# Shaping a helical minibinder against a ribonuclease P protein

The ribonuclease P protein component from Panacagrimonas poses a mixed chemical problem. The site is rich in arginine and lysine, yet also exposes hydrophobic side chains and stretches of backbone, and a binder must compensate for the water it strips from the polar groups.

The target sequence: MTGFPRSVRLLRPAEFKRVISEGRKRRSSSFTAFEHAGQGDGAKFGITVSRKAMPRSVDRNRFKRIARESFRAAMPLPSCDVVIMAAHGARTIDRRQLATELQEYWRRLRERWPASSSS

The starting minibinder, 76 residues long: PLSDDMMEDFFAEFIDWLFEFLRNHPASKEELAEARRIYLERQRDDTLAANPDASEELKQEIREFLAEMFRAFTQQ

A model of the two together, with the target as the first chain:
């Protein structure tokens, strides 16, 4: 998977609501992740960065870019729908720390959702 | 046309409001449903007022997306 096409993005309200409401919450210092079993068509990824979390648009766009790059670099991922929500303290976290936290998040996600299992 | 970034921004602001609302006090299902309706109607009106030069097509897409968001968060 290359780039960040709409096919891997969570943009539909119903999909977003399902992940936020029914998914498992995982907290980090830079973000909260909500993760839910996917719909069988691979991993999907949504990002939310509120103005309260980051008042400046350049900072919000940087957060989104780093998060998207981390998702791309972590592929292939199991069929899991994930929403990353920036924490209010995220503006005090530098880019290296954010990238490291995201890399660790994706690594642990693969451990929770094996790509395949043999019986 | 309504951009992916605008959709994400609507979600981000709504979810941030929702979690703050729930953190500050418990609410009945009826109180939460009413508060969500009021919030999303205000978000729609404020967004349209802030974008008076947006095309009628974009304005309609904004209305439709926020309506879809309202329906999604009121279903069980």
């Amino acid at each position: 998977m290359t780039g960040f096409p709409r096919s891997v993005r969570l943009l539909r309200p119903a999909e977003f609501k399902r992940v936020i409401s029914e998914g498992r919450k995982r907290r980090s210092s830079s973000f909260t992740a909500f993760e839910h079993a996917g719909q069988g068509d691979g991993a999907k990824f949504g990002i939310t960065v509120s103005r309260k979390a980051m008042p400046r648009s350049v900072d919000r766009n940087r957060f989104k870019r780093i998060a998207r790059e981390s998702f791309r670099a972590a592929m292939p991922l199991p069929s899991c729908d994930v929403v990353i929500m920036a924490a209010h303290g995220a503006r005090t976290i530098d880019r290296r720390q954010l990238a490291t936290e995201l890399q660790e998040y994706w690594r642990r996600l693969r451990e929770r959702w094996p790509a395949s299992s043999s019986s | 046309p309504l951009s992916d970034d605008m959709m994400e921004d609507f979600f981000a602001e709504f979810i941030d409001w929702l979690f703050e609302f729930l953190r500050n006090h418990p609410a009945s299902k009826e109180e939460l449903a009413e508060a969500r309706r009021i919030y999303l109607e205000r978000q729609r009106d404020d967004t349209l007022a802030a974008n008076p030069d947006a095309s009628e097509e974009l304005k309609q897409e904004i209305r439709e997306f926020l309506a879809e968001m309202f329906r999604a968060f009121t279903q069980q």

All structures and effects on binding described here were computed rather than measured.

In the starting model, binder helix 1 ran from the target's Arg6 and Arg9, past Phe16 and Ile20, to the loop around Ser50. Helix 3 lay over target Pro13. Each variant was compared with the parent, meaning the best design up to that point.

## Aspartate 5 to glutamate, glutamate 13 to leucine

These two helix 1 swaps ranked far lower than the starting design. Binder Asp5 had formed a salt bridge with target Arg68, whereas Glu5 found no lasting partner. Leu13 still touched target Arg51 but gave up the hydrogen bond to its backbone and the packing against Ser50. Either loss of polar contact could have contributed.

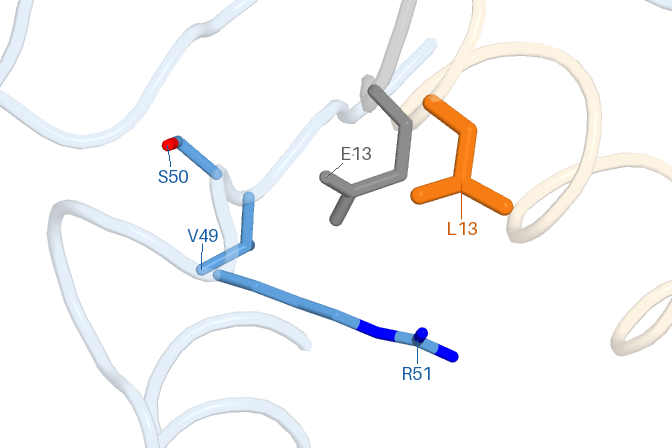
Glutamate 13 to leucine, with the old side chain gray, the new one orange, and target Val49, Ser50 and Arg51 blue. Dashes in these pictures mark polar contacts in a single prediction; some don't hold up in repeat predictions, and the text doesn't count them.

## Glutamate 8 to valine, phenylalanine 11 to tryptophan, phenylalanine 65 to leucine

This variant was predicted to impair binding. Val8 traded salt bridges with target Arg9, Lys64 and Arg68 for contact with Phe16. The larger Trp11 reached target Lys17 and Ile20 but left Leu11, while binder Leu65 stayed against Pro13. The new packing apparently did not repay what was lost.

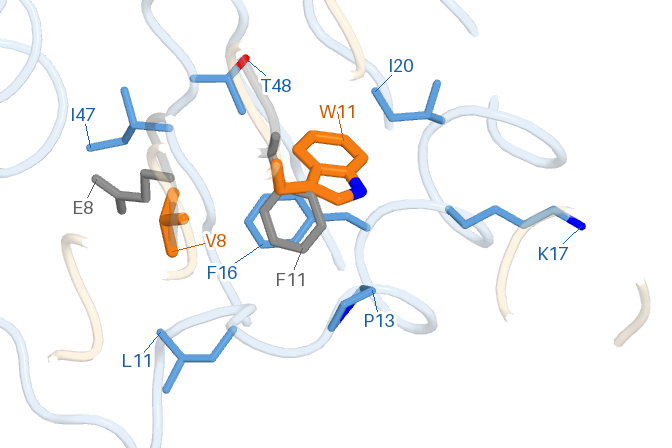
Phenylalanine 11 to tryptophan and glutamate 8 to valine, near target Leu11, Phe16 and Ile20.

## Phenylalanine 11 to tryptophan, glutamate 68 to arginine

The pair ranked lower than the parent. Trp11 hydrogen-bonded to the backbone of target Leu11 instead of packing against that residue. On helix 3, the new arginine kept contact with target Pro13 but lost the salt bridge to Arg12, and its positive charge plausibly suited this basic surface poorly.

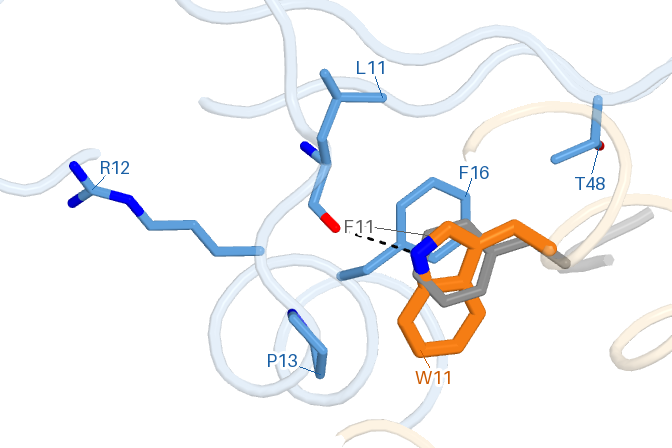
Phenylalanine 11 to tryptophan, beside target Leu11, Pro13 and Phe16.

## Aspartate 4 to proline, aspartate 16 to glutamate, glutamate 64 to glutamine

Together these swaps were expected to enhance affinity, and the variant became the parent. Glu16, one methylene longer than aspartate, hydrogen-bonded to target Ser50 as well as His88. Pro4 surrendered salt bridges with target Arg6 and Arg9 but still rested against both and Leu11; proline is often comfortable at the start of a helix. Binder position 64 had no persistent contact before or after. The longer reach of Glu16 is an attractive explanation, although no swap was tested alone.

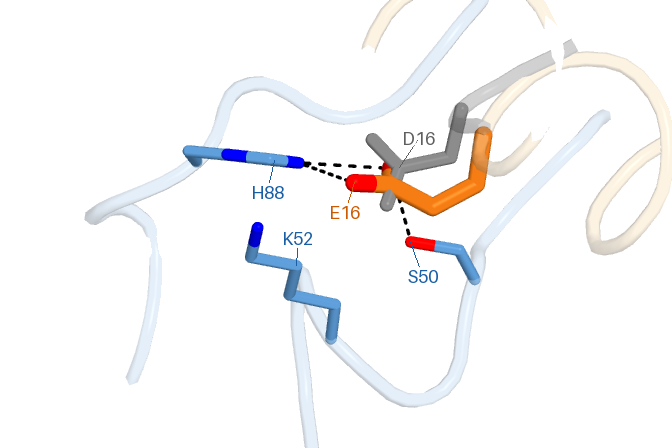
Aspartate 16 to glutamate, with target Ser50, Lys52 and His88.

## Leucine 2 to tyrosine, aspartate 9 to asparagine

This combination was computed to be strongly unfavorable. In the binder's opening loop, Leu2 had only grazed target Arg6, and Tyr2 made a backbone hydrogen bond to it. Asn9 reduced the salt bridge with target Lys64 to a hydrogen bond. Losing the charge may have mattered, as may binder Pro4 slipping off Arg6.

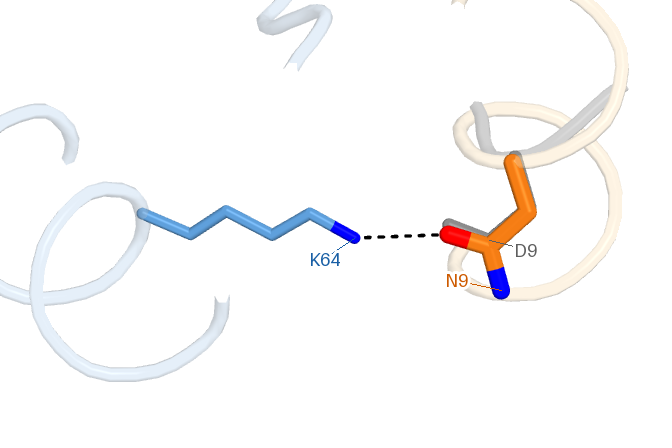
Aspartate 9 to asparagine, opposite target Lys64.

## Methionine 7 to tyrosine, aspartate 9 to tyrosine

The double tyrosine variant ranked far lower. Tyr7 kept methionine's contact with target Leu11 and added a hydrogen bond to Arg12, while Tyr9 abandoned target Lys64 to hydrogen-bond with Arg51. Two new hydrogen bonds seemingly could not offset the missing acid or the added bulk on helix 1.

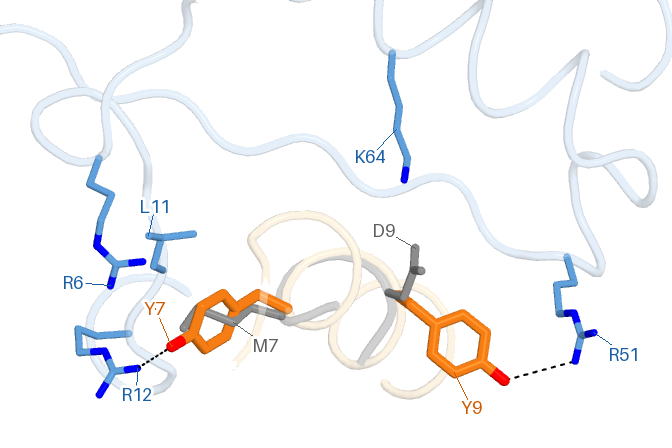
Methionine 7 and aspartate 9 to tyrosine, with target Leu11, Arg12, Arg51 and Lys64.

## Alanine 72 to aspartate, phenylalanine 73 to tyrosine

A large loss of affinity was predicted for these helix 3 swaps. Asp72 kept alanine's contact with target Pro13 and added hydrogen bonds with Ala14 and Lys17. Tyr73 stayed on Lys17 but lost target Phe16, as did binder Ile15. More polar groups were probably costly at the edge of this hydrophobic patch.

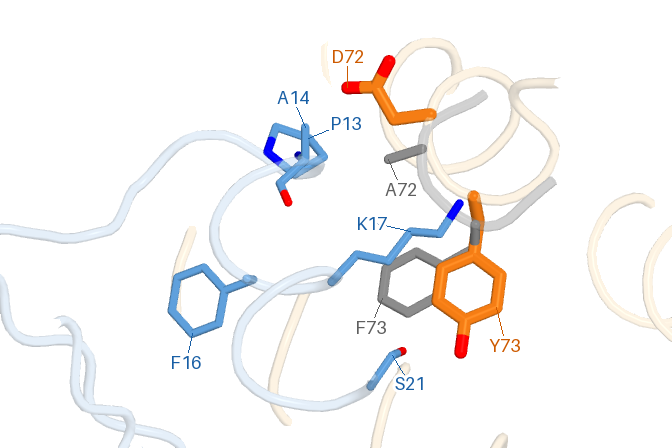
Alanine 72 to aspartate and phenylalanine 73 to tyrosine, near target Pro13, Ala14, Phe16 and Lys17.

## Proline 4 to glutamine, isoleucine 15 to phenylalanine, phenylalanine 65 to tryptophan

These three swaps were expected to reduce affinity sharply. Gln4 hydrogen-bonded to target Arg9 but left Arg6 and Leu11, and Phe15 touched target Ile20 in place of Phe16. Trp65 added a hydrogen bond to the backbone of target Leu11. Meanwhile binder Asp5 and Glu8 both lost their bridges to Arg9, suggesting that the larger residues disturbed their neighbors.

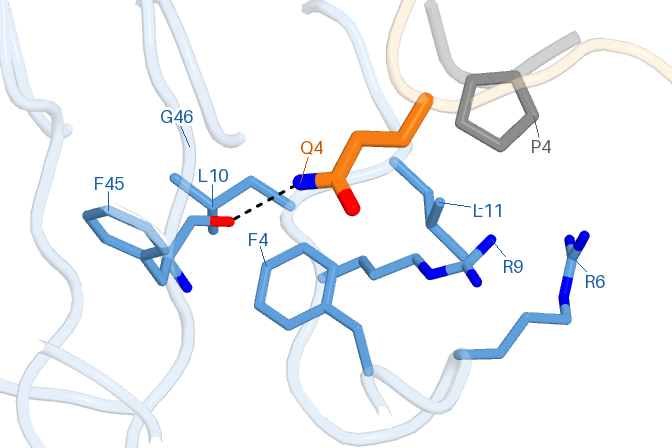
Proline 4 to glutamine, among target Phe4, Arg6, Arg9 and Leu11.

## Glutamate 8 to aspartate, aspartate 9 to asparagine

This variant ranked lower. The shorter Asp8 still bridged target Arg9 and Arg68, while Asn9 again offered target Lys64 only a hydrogen bond. That points toward the charge at binder position 9, though shortening position 8 may have had its own cost.

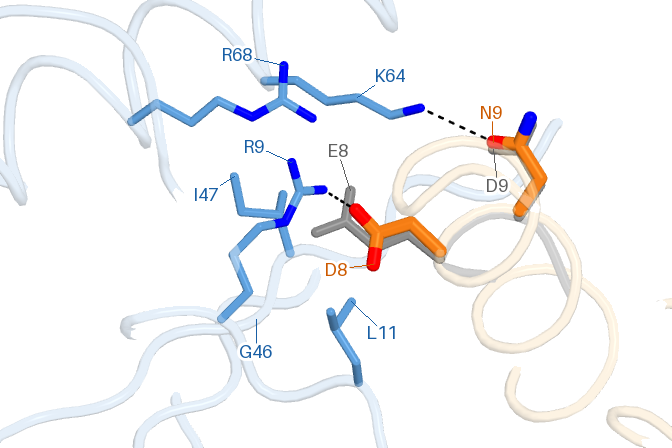
Glutamate 8 to aspartate and aspartate 9 to asparagine, with target Arg9, Lys64 and Arg68.

## Aspartate 9 to arginine, phenylalanine 19 to serine

The two swaps were computed to be unfavorable. The new arginine forfeited the bridge to target Lys64 and sat near the similarly charged Arg51. Binder Phe19 had covered target Ile20, Phe34 and Met85, none of which the small serine held. Both repulsion and lost burial were plausible penalties.

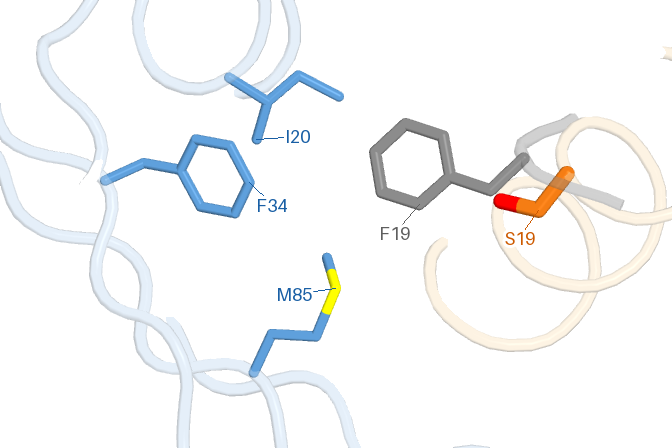
Phenylalanine 19 to serine, facing target Ile20, Phe34 and Met85.

## Phenylalanine 11 to asparagine, alanine 72 to leucine

This pair was predicted to impair binding severely. The Phe11 ring had spanned target Leu11, Pro13 and Phe16; asparagine packed only against Phe16, with a hydrogen bond to the Leu11 backbone. Leu72 extended from target Pro13 to Ala14, apparently a poor substitute for the missing ring.

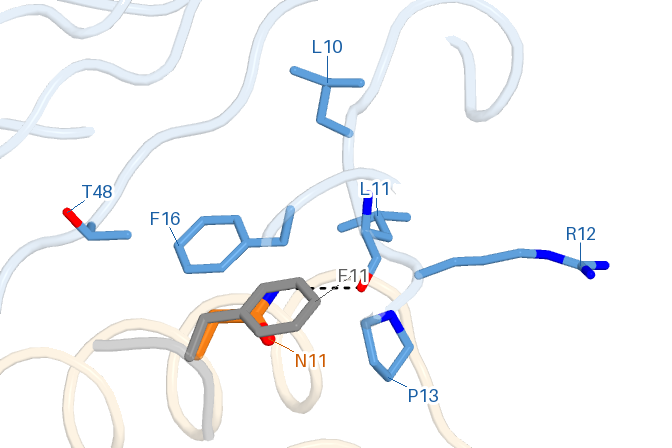
Phenylalanine 11 to asparagine, beside target Leu11, Pro13 and Phe16.

## Proline 4, glutamate 16 and proline 26 to aspartate

With three new aspartates, the design ranked far lower. The binder shifted on the target, leaving Asp4 against target Leu10 alone. Asp16 lost the hydrogen bonds to target Ser50 and His88 and merely brushed the Ser50 loop. Position 26, in a binder loop, remained without a stable contact. Extra negative charge was evidently not enough, even on a basic target.

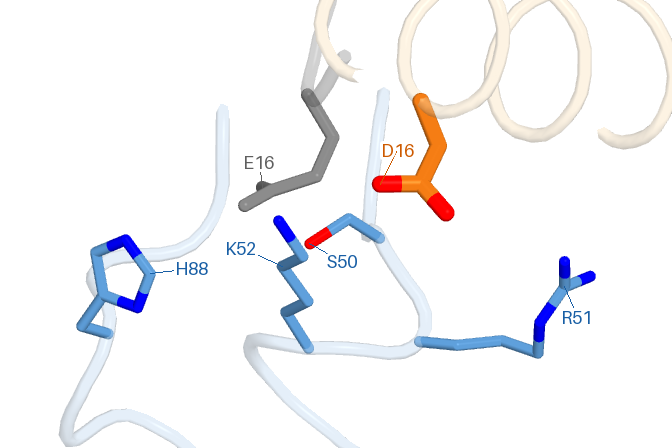
Glutamate 16 to aspartate, near target Ser50, Arg51, Lys52 and His88.

## Isoleucine 15 to leucine, glutamate 16 to aspartate, threonine 47 to serine

These swaps were expected to reduce affinity. Leu15 reached target Ile20 and Met85 in addition to Phe16, but Asp16 lost the hydrogen bond to target Ser50 while keeping the one to His88. Position 47, on binder helix 2, engaged nothing on the target consistently. The shorter acid may have outweighed the broader packing.

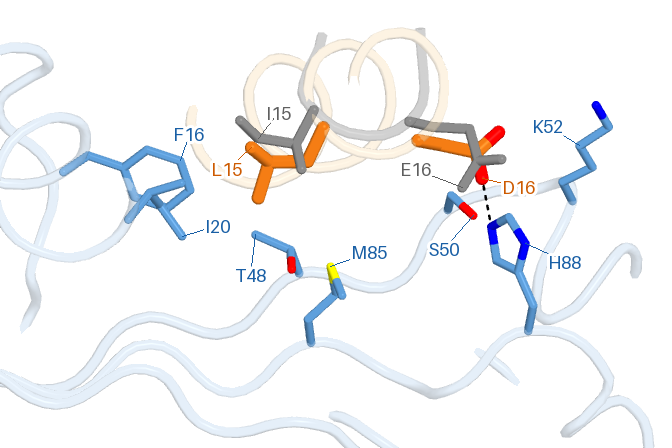
Glutamate 16 to aspartate and isoleucine 15 to leucine, with target Phe16, Ile20, Ser50, Met85 and His88.

## Methionine 7 to valine, isoleucine 15 to leucine

This variant ranked higher, and both swaps were carried into the new parent. Leu15 again spread from target Phe16 to Ile20 and Met85, now with binder Glu16 intact, and Val7 preserved the contact with target Leu11. Binder Glu8 exchanged target Arg68 for Lys64, and Asp5 also let go of Arg68. Leucine branches farther from the backbone than isoleucine and favors helices, so it probably fitted better, although valine may share the credit.

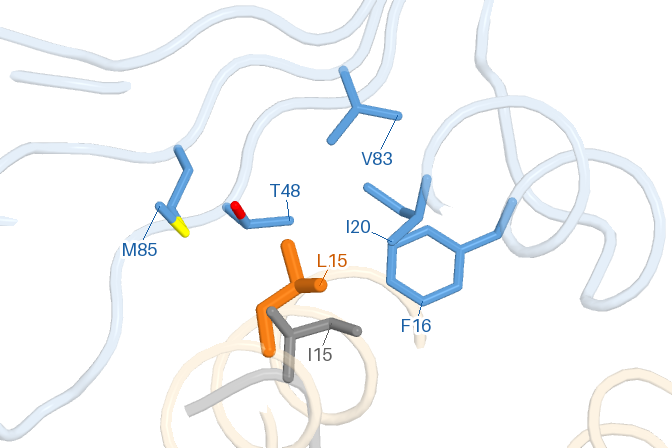
Isoleucine 15 to leucine, facing target Phe16, Ile20 and Met85.

## Phenylalanine 11 to histidine, glutamate 68 to phenylalanine

The combination was computed to be unfavorable. His11 retained target Leu11 and Phe16 but lost Leu10 and Pro13, while Phe68 simply touched target Pro13 as glutamate had. A smaller, more polar ring presumably filled the space at binder position 11 less well.

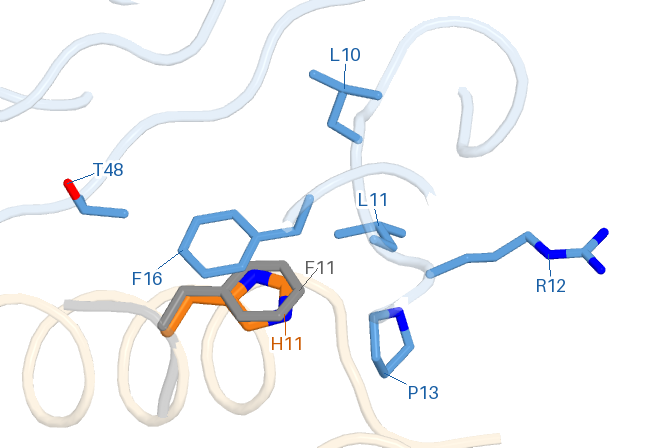
Phenylalanine 11 to histidine, among target Leu10, Leu11, Pro13 and Phe16.

## Valine 7 to tryptophan, glutamate 13 to tryptophan, phenylalanine 73 to aspartate

This variant ranked far below the parent. It could not be placed reliably on the target, so its contacts offer no explanation. In the parent, Val7 had touched target Leu11, Glu13 had held the side chain and backbone of target Arg51, and Phe73 had covered target Phe16 and Lys17. The swaps put all three at risk.

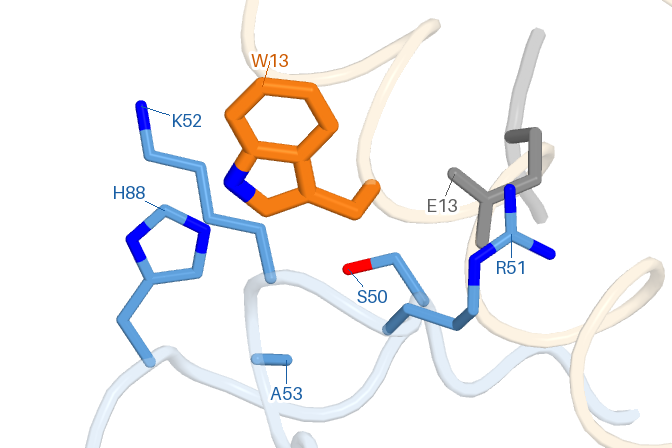
Glutamate 13 to tryptophan, overlaid on the parent's pose near target Ser50, Arg51 and Lys52.

## Alanine 12 to serine, glutamate 20 to lysine, phenylalanine 73 to leucine

Predicted affinity fell steeply with these swaps. Ser12 gained a hydrogen bond to the backbone of target Val49 but lost alanine's contact with Ser50. Leu73 kept both partners of the phenylalanine. Lys20 turned a salt bridge with target Lys52 into a meeting of like charges, making it the most obvious suspect.

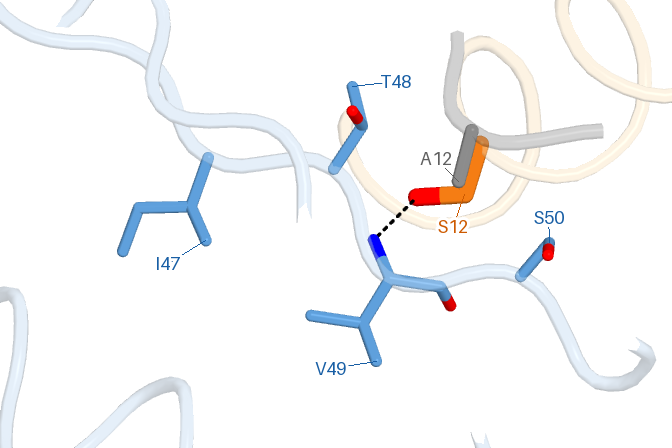
Alanine 12 to serine, beside target Thr48, Val49 and Ser50.

## Glutamate 16 to aspartate, phenylalanine 65 to leucine, phenylalanine 73 to methionine

This set was computed to be strongly unfavorable. Asp16 held target Ser50 but lost His88 and Lys52. Leu65 remained on target Pro13, while Met73 kept Lys17 and lost Phe16. The shorter acid and the removal of two rings from helix 3 could each have loosened the fit.

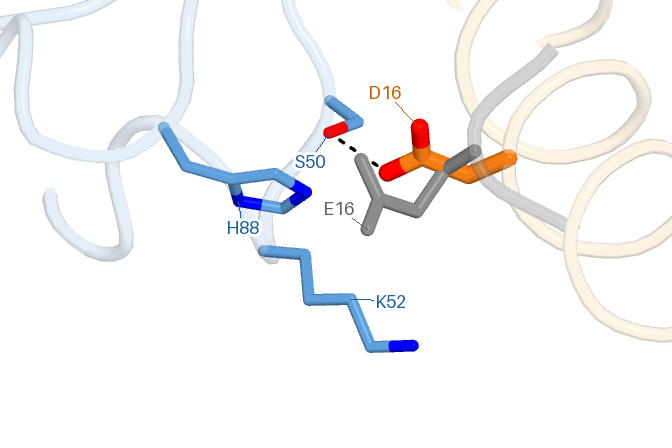
Glutamate 16 to aspartate, with target Ser50, Lys52 and His88.

## Leucine 2 to glutamate, leucine 15 to alanine

These swaps were predicted to impair binding greatly, and no dependable model of the complex emerged. Binder Leu2 had only skimmed target Arg6, whereas Leu15 had covered target Phe16, Ile20 and Met85. A gap left by alanine is a reasonable guess, though there were no new contacts to check it against.

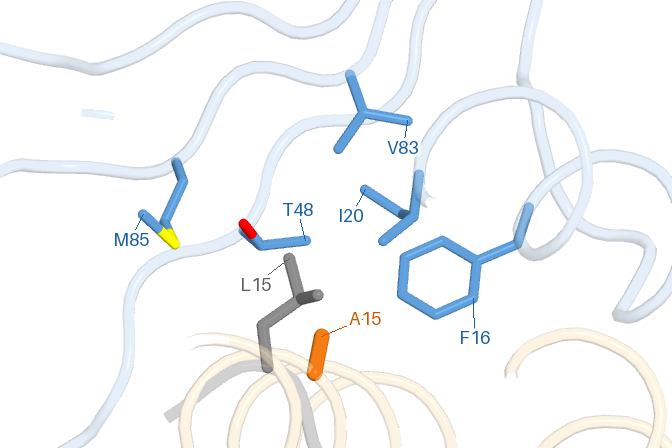
Leucine 15 to alanine, overlaid on the parent's pose near target Phe16, Ile20 and Met85.

## What this target wants from a binder

The best design overall combined aspartate 4 to proline, methionine 7 to valine, isoleucine 15 to leucine, aspartate 16 to glutamate and glutamate 64 to glutamine. It ranked higher than the start, and its interface was modelled with confidence.

Its sequence: PLSPDMVEDFFAEFLEWLFEFLRNHPASKEELAEARRIYLERQRDDTLAANPDASEELKQEIRQFLAEMFRAFTQQ

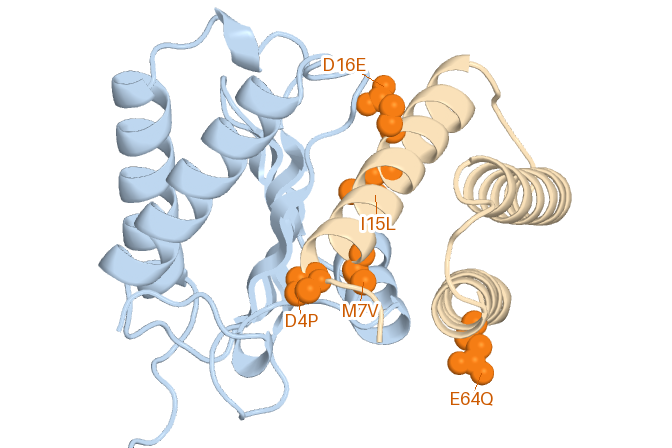
The final complex, with the target pale blue, the binder pale orange and the changed side chains as orange spheres.

The predictions favored a hydrophobic stripe along binder helix 1: Phe11 against target Leu10, Leu11, Pro13 and Phe16, Leu15 against Phe16, Ile20 and Met85, and Phe19 against Phe34 and Met85. The binder's compact Pro4 and Val7 met target Leu11, and its small Ala12 fitted against Thr48 through Ser50. From helix 3, Phe65, Met69 and Ala72 covered target Pro13, while Phe73 lay on Phe16 and Lys17.

Around that core, they favored acids placed to reach specific target partners: Glu8 for Arg9 and Lys64, Asp9 for Lys64, Glu13 for Arg51, Glu16 for Ser50 and His88, and Glu20 for Lys52.

They argued against neutralizing, reversing or shortening those acids, replacing the binder's Phe11 or Phe73, and cutting positions 15 or 19 down to small residues. New hydrogen bonds repeatedly failed to rescue variants that lost packing or salt bridges. Because every variant carried several swaps, these preferences remain inferences about individual positions.